Mutations in a minibinder against a Clostridium helix-turn-helix domain protein

The binder covers a surface of the target, a helix-turn-helix domain protein from Clostridium, where a patch of aromatic and aliphatic side chains adjoins a more polar region rich in arginine, lysine and tyrosine. All structures and outcomes described here are a model's predictions, plausible but unverified by measurement.

Target sequence: MNKTATFIEVFETIETGSSAVYEDLPENTFAEKIFKLRMLHGLTQRQFAARCGIGYSSVCKYELGYTPSSYNLEKIIDALNLDINYFD

Starting binder sequence: SISIKELLEMLKGISAPKPLLPSLAEQLLDIRETMRKSRKEAESKIRELKKDVKRLIKSNPEHKEEFERFYRAVERLEKGGEDFLKEAESQ

The two are predicted to dock like this:
Amino acid sequence: MNKTATFIEVFETIETGSSAVYEDLPENTFAEKIFKLRMLHGLTQRQFAARCGIGYSSVCKYELGYTPSSYNLEKIIDALNLDINYFD
Amino acid sequence: SISIKELLEMLKGISAPKPLLPSLAEQLLDIRETMRKSRKEAESKIRELKKDVKRLIKSNPEHKEEFERFYRAVERLEKGGEDFLKEAESQ
Repeated sequence: MNKTATFIEVFETIETGSSAVYEDLPENTFAEKIFKLRMLHGLTQRQFAARCGIGYSSVCKYELGYTPSSYNLEKIIDALNLDINYFD
Repeated sequence: SISIKELLEMLKGISAPKPLLPSLAEQLLDIRETMRKSRKEAESKIRELKKDVKRLIKSNPEHKEEFERFYRAVERLEKGGEDFLKEAESQ
């Protein structure tokens, strides 16, 4: 029995863009916040990178727990019209 | 050798926190698409994925064995890509 969401279920949820399903996602870390923001906007990693004006590899690494540069943080905040303290 | 499909199936079996698994799955799909366009770019992405998974092993000790198996599978994908490149260049 698989305890994690199946690959198909995750992709189906992402493609439908349902924000109500994603509002309960955890956001205790930067990686969790980025993933949740991306899911709530219904975007792939590539689309999120394009929306924010940052590199695709940067989005991938952030979701895996890498520390962001302040430059890329500012770009994400500006692109998504987030509170300046959103990632604090 | 191992395929992207086999790596995706391996991810489905890992019981790690949900955000890590869908994020890794999307990266694998991107690598597969990149393999169709540029062998060199795909190899670079595979090397970066390997580094990222090694870091995940350290930061997710409760899932160490599962991620170590995944790491070794990514190494097999990397080697298969390197062998294909050498074969293509010789033709």

The 91-residue binder initially lays its second helix across target Phe7, Phe11, Phe35 and Leu64, while its third helix reaches target Lys61 and Tyr66. Each trial mutates the running best, at first the starting design. Residues belong to the binder unless assigned to the target.

Trial 1. Against the target, the variant with glutamate in place of Gln27 is predicted to perform worse than the running best. Gln27, in helix 2, rests against target Cys60, whereas the variant cannot be placed on the target with confidence. Glutamate keeps the shape but adds a charge, which may be costly to bury here.

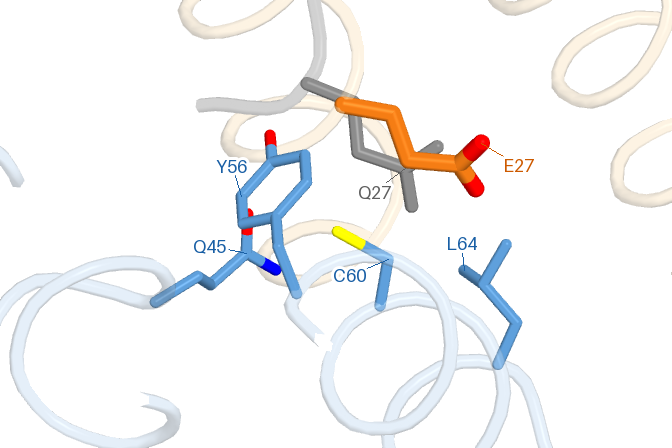
Glutamate (orange) in place of Gln27 (gray), overlaid on the earlier pose, with target Gln45, Tyr56, Cys60 and Leu64 (blue). Dashes in these pictures mark polar contacts in a single prediction; some don't hold up in repeat predictions, and the text doesn't count them.

Trial 2. For binding to the target, leucine in place of Gln27 with valine in place of Glu48 is predicted to be very harmful. Both side chains become nonpolar, and valine cannot form the salt bridge that Glu48, in helix 3, makes with target Lys61. No reliable pose emerges, and the two effects cannot be separated.

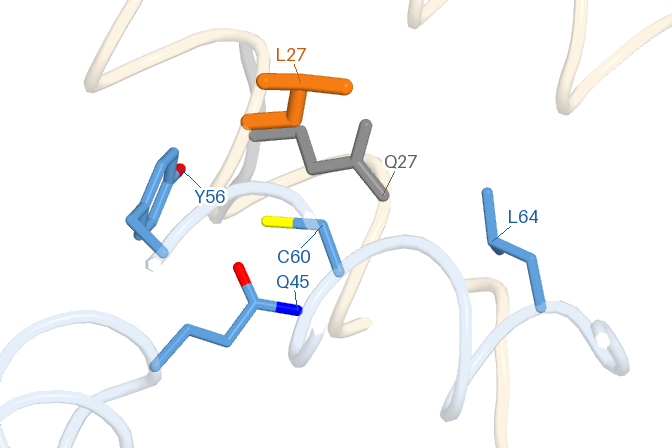
Leucine in place of Gln27, overlaid on the earlier pose, with target Gln45, Tyr56, Cys60 and Leu64.

Trial 3. The binder is altered by asparagine in place of Gln27. Its predicted grip on the target is thereby greatly loosened. Asparagine retains the amide on a side chain one carbon shorter, yet the pose is again uncertain. Together, these substitutions suggest that the site beside target Cys60 favors both the reach and the neutral amide of glutamine.

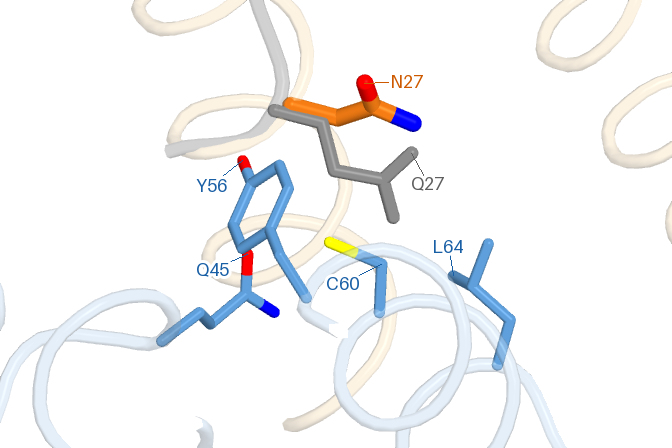
Asparagine in place of Gln27, with target Gln45, Tyr56, Cys60 and Leu64.

Trial 4. With lysine in place of Leu8 and isoleucine in place of Leu21, predicted affinity comes out far ahead of the running best. Leu8, in helix 1, only grazes target Phe7; lysine lays its hydrocarbon stem on target Ile8 and Phe11 and pairs its charge with target Glu15. In helix 2, Leu21 has no stable contact, whereas isoleucine meets target Ala5, Thr6 and Phe7. Ala16 and Lys18 also gain backbone hydrogen bonds to target Ala5 and Lys3. The broader interface probably explains the gain, though neither mutation is isolated. Both are carried forward.

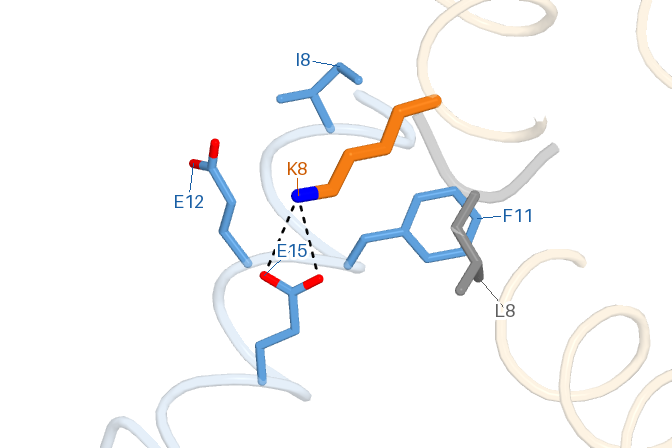
Lysine in place of Leu8, with the old binder overlaid on the new pose, beside target Ile8, Phe11, Glu12 and Glu15.

Trial 5. The likely result of arginine in place of Ile21 is a large loss in predicted affinity. Packing against target Ala5, Thr6 and Phe7 disappears, arginine finds no lasting partner, and the binder adopts a different pose. A long, charged side chain seems ill suited to this snug, uncharged site.

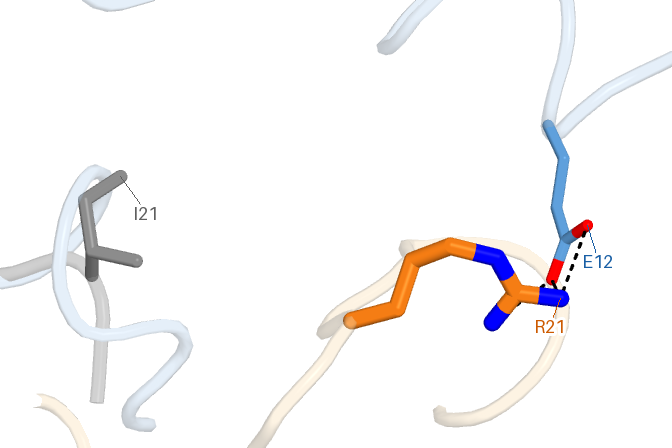
Arginine in place of Ile21, with the old binder overlaid on the new pose, and target Glu12.

Trial 6. The variant with valine in place of Pro22 is predicted to outperform the running best. This helix 2 position keeps target Val10 and Phe35 but gives up target Ala5. Elsewhere, Ser15 and Arg55 gain hydrogen bonds to target Thr4 and the backbone of target Gly65, while Lys18 and Pro19 lose some packing. Valine stays compact and restores a backbone NH, which may help the helix settle. The mutation is retained.

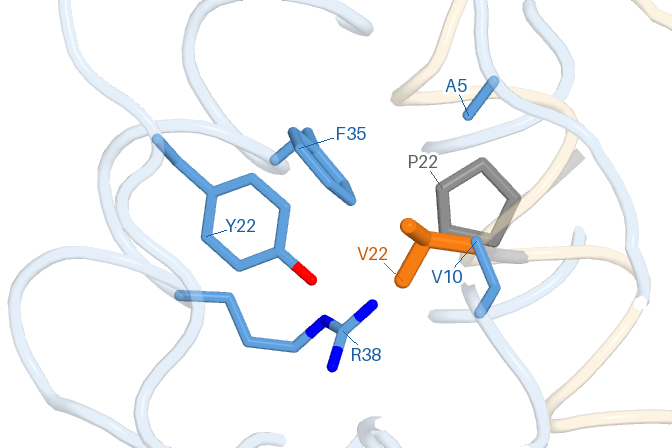
Valine in place of Pro22, with target Ala5, Val10, Tyr22, Phe35 and Arg38.

Trial 7. Combining leucine in place of Ser15, valine in place of Leu24 and glutamine in place of Glu41 is computed to harm binding severely. In the loop after helix 1, leucine trades the hydrogen bond to target Thr4 for packing along target residues 4 to 6. The shorter Val24 keeps target Phe7 but misses target Leu64, and position 41 has no persistent contact in either form. Ser23 and Glu26 also lose hydrogen bonds. New contacts in and near the loop apparently fail to offset a weakened hold by helix 2.

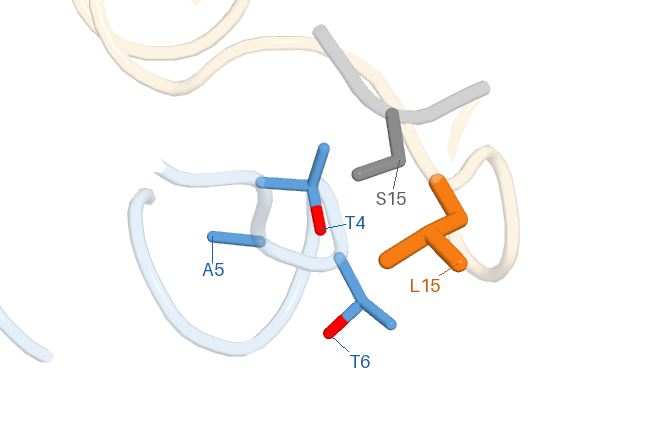
Leucine in place of Ser15, with target Thr4, Ala5 and Thr6.

Trial 8. The binder receives proline in place of Lys18, arginine in place of Lys45 and glutamate in place of Lys79. Its modelled grip is thereby tightened. At the start of helix 2, proline forfeits the backbone hydrogen bond to target Lys3 but nestles among target Lys3, Thr4, Ala5, Tyr22, Leu25 and Phe35. Arg45, in helix 3, remains near the like-charged target Arg46, but packs against target Tyr56 and hydrogen-bonds to it, while Asp30 loses its own bond to that tyrosine. Position 79 makes no steady contact. Either new set of contacts could underlie the gain, and all three mutations are carried forward.

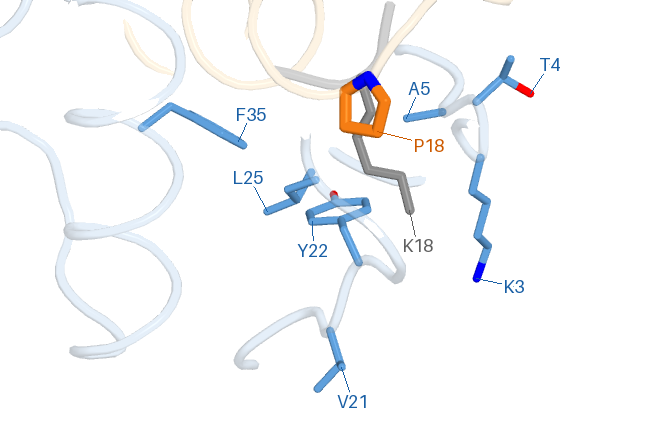
Proline in place of Lys18, with target Lys3, Thr4, Ala5, Val21, Tyr22, Leu25 and Phe35.

Trial 9. With leucine in place of Val22, computed affinity falls behind the running best. Valine here touches target Val10, Tyr22 and Phe35; leucine keeps only the last and adds target Phe11. The pose shifts, and helix 1 loses contacts, including a salt bridge from Lys8 to target Glu12. The site appears too small for the extra carbon.

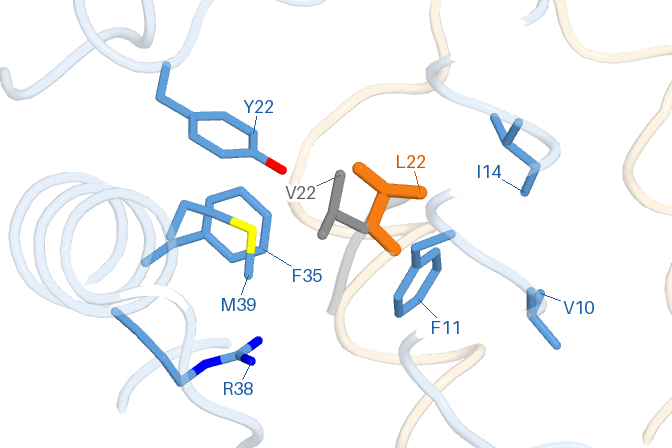
Leucine in place of Val22, with target Val10, Phe11, Ile14, Tyr22, Phe35, Arg38 and Met39.

Trial 10. Tyrosine in place of Ala16 with methionine in place of Leu24 probably brings a loss in predicted affinity. Tyr16, in the loop, loses the backbone hydrogen bond to target Ala5 and merely brushes target Thr6 and Phe7. Met24 keeps target Leu64 but releases target Phe7. The pose shifts and neighboring loop contacts lapse, which either mutation could cause.

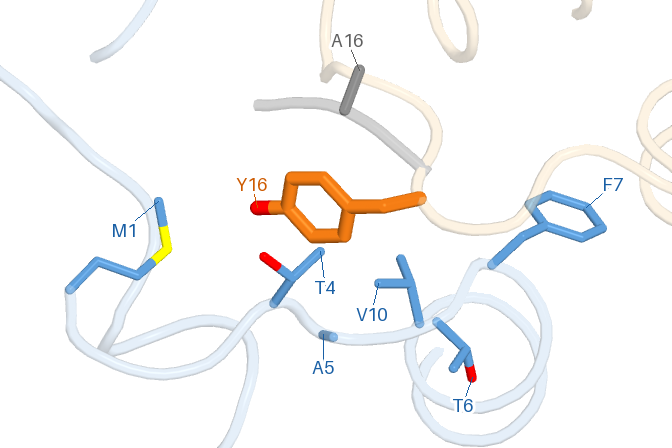
Tyrosine in place of Ala16, with the old binder overlaid on the new pose, beside target Met1, Thr4, Ala5, Thr6, Phe7 and Val10.

Trial 11. The variant with serine in place of Pro19, leucine in place of Ala25 and serine in place of Asp52 is expected to bind less well than the running best. In helix 2, Ser19 still touches target Phe35, and Leu25 adds target Ile14 to alanine's contacts with target Phe7, Val10 and Phe11. Ser52, in helix 3, keeps a hydrogen bond to target Tyr66 but loses the salt bridge to target Lys61 and the packing on target Leu64 and Tyr66. That loss and crowding at position 25 are both plausible causes.

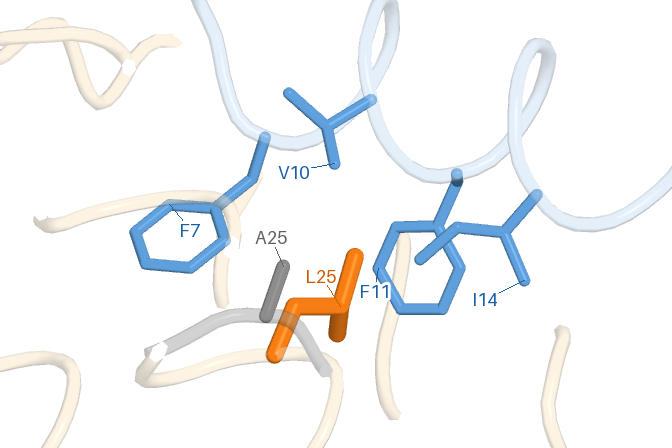
Leucine in place of Ala25, with target Phe7, Val10, Phe11 and Ile14.

Trial 12. For binding, tryptophan in place of both Ser15 and Pro18, with valine in place of Ala25, is predicted to be strongly detrimental. Trp15 lies on target Thr4 and Thr6 without serine's hydrogen bond. Trp18 regains the backbone bond to target Lys3 but no longer packs on that residue or target Thr4, and Val25 adds target Ile14. Ile4, Lys8 and Ile21 each lose a contact, suggesting that the combined bulk disturbs the fit.

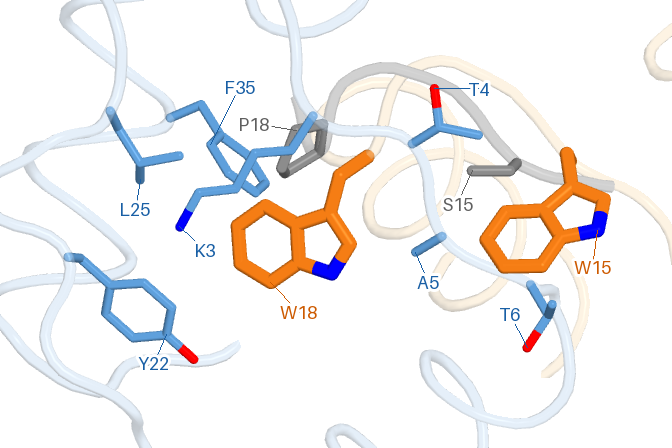
Tryptophans in place of Pro18 and Ser15, with target Lys3, Thr4, Ala5, Thr6, Tyr22, Leu25 and Phe35.

Trial 13. The binder is altered by leucine in place of Ala16. Its predicted grip stays about as it was. The backbone hydrogen bond to target Ala5 survives and leucine reaches target Phe7, but Pro18 loses target Lys3 and Ala5. These changes may cancel, and the running best keeps alanine.

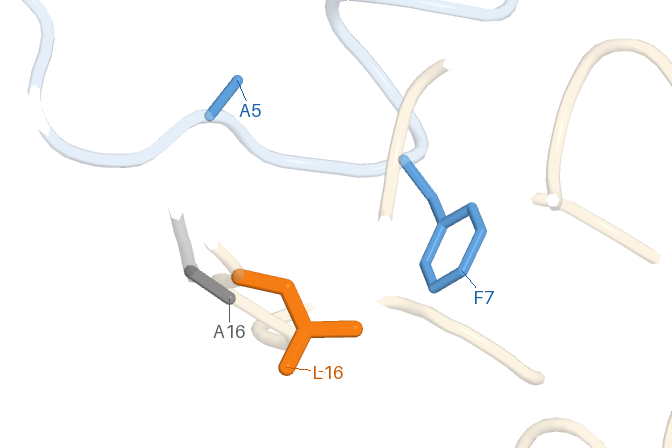
Leucine in place of Ala16, with target Ala5 and Phe7.

Trial 14. With alanine in place of Phe70, modelled affinity comes out far behind the running best. Phe70 extends from helix 4 to target Phe7, which alanine cannot reach. The pose shifts, Ile14 also loses target Phe7, and Lys8 parts from target Phe11 and Glu15. The ring may both cover the target's phenylalanine and brace the binder's own helices.

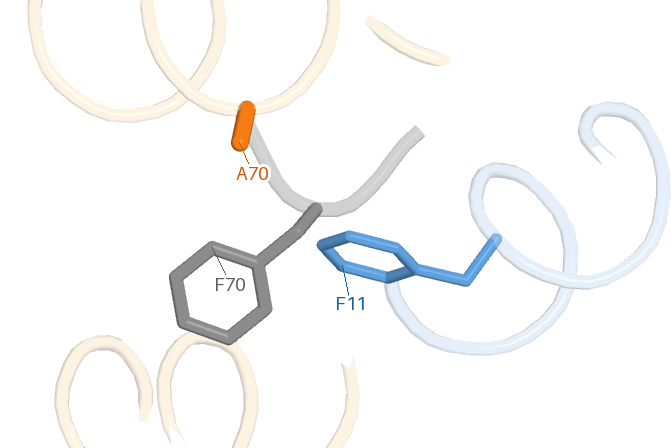
Alanine in place of Phe70, with the old binder overlaid on the new pose, and target Phe11.

Trial 15. The probable effect of leucine in place of Lys12 is a drop in predicted affinity. Lys12, in the loop, rests on target Ile8, whereas leucine makes no sustained contact. Ser15 also loses its bond to target Thr4, and Pro18 leaves target Leu25. The reach of lysine seems to matter more here than added hydrophobicity.

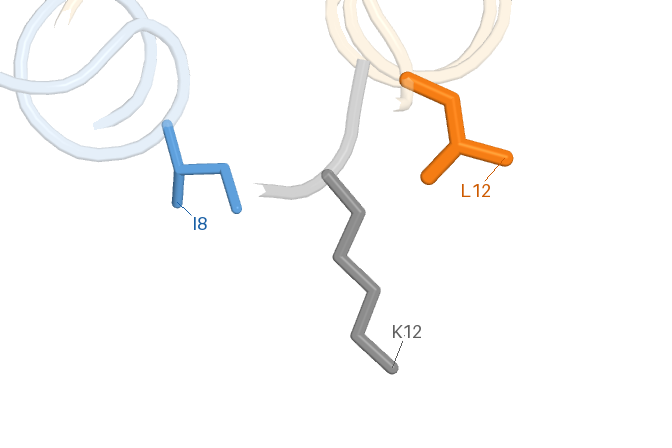
Leucine in place of Lys12, with target Ile8.

Trial 16. The variant with valine in place of Ile4, phenylalanine in place of Leu24 and glutamine in place of Glu26 is predicted to perform far worse than the running best. Val4, in helix 1, largely withdraws from target Glu15, while Phe24 keeps target Phe7 and Leu64. In helix 2, Gln26 reduces the salt bridge with target Arg38 to a hydrogen bond and loses target Ile14 and Gln45, including the bond to the latter's backbone. Neutralizing Glu26 is a plausible cause, though it is not tested alone.

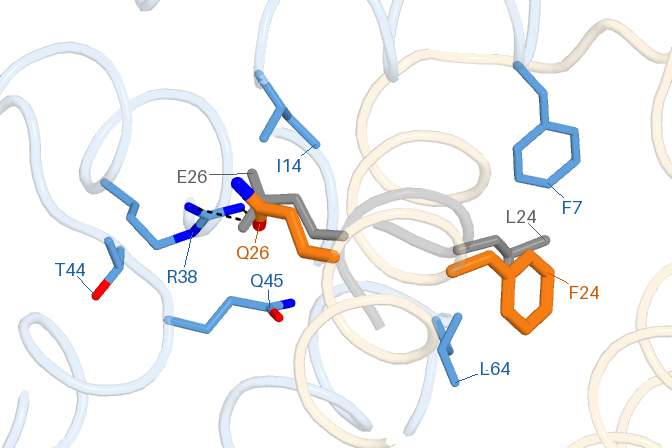
Glutamine in place of Glu26 and phenylalanine in place of Leu24, with target Phe7, Ile14, Arg38, Thr44, Gln45 and Leu64.

The best design overall comes from trial 8 and carries Lys8, Pro18, Ile21, Val22, Arg45 and Glu79. It has a confidently modelled interface and is predicted to bind far better than the starting design.

Final binder sequence: SISIKELKEMLKGISAPPPLIVSLAEQLLDIRETMRKSRKEAESRIRELKKDVKRLIKSNPEHKEEFERFYRAVERLEEGGEDFLKEAESQ

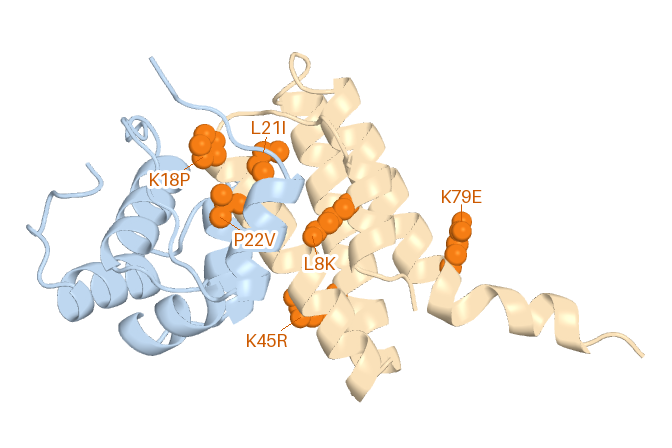
The final complex, with the target pale blue, the binder pale orange and side chains that differ from the start as orange spheres.

The predictions favor closely fitted nonpolar side chains over target Phe7, Val10, Phe11 and Phe35: isoleucine at 21, valine at 22 and an aromatic ring at 70, supported by Pro18, Leu24 and Ala25. They favor a loop that follows the target's N-terminal segment, with Lys12 on target Ile8 and hydrogen bonds from Ser15 and the backbone of residue 16.

Around this center, the favored design has neutral Gln27 against target Cys60, Arg45 on target Tyr56, and complementary charges: Lys8 with target Glu12 and Glu15, Glu26 with target Arg38, Asp30 with target Arg46, and Glu48 and Asp52 with target Lys61. The individual worth of these charge pairs remains untested.

The predictions argue most directly against a charged side chain at 21 or 27, a shorter one at 12, 27 or 70, and a larger one at 22. Less directly, they disfavor removing the acidic residues or adding bulk at 15, 18 and 25.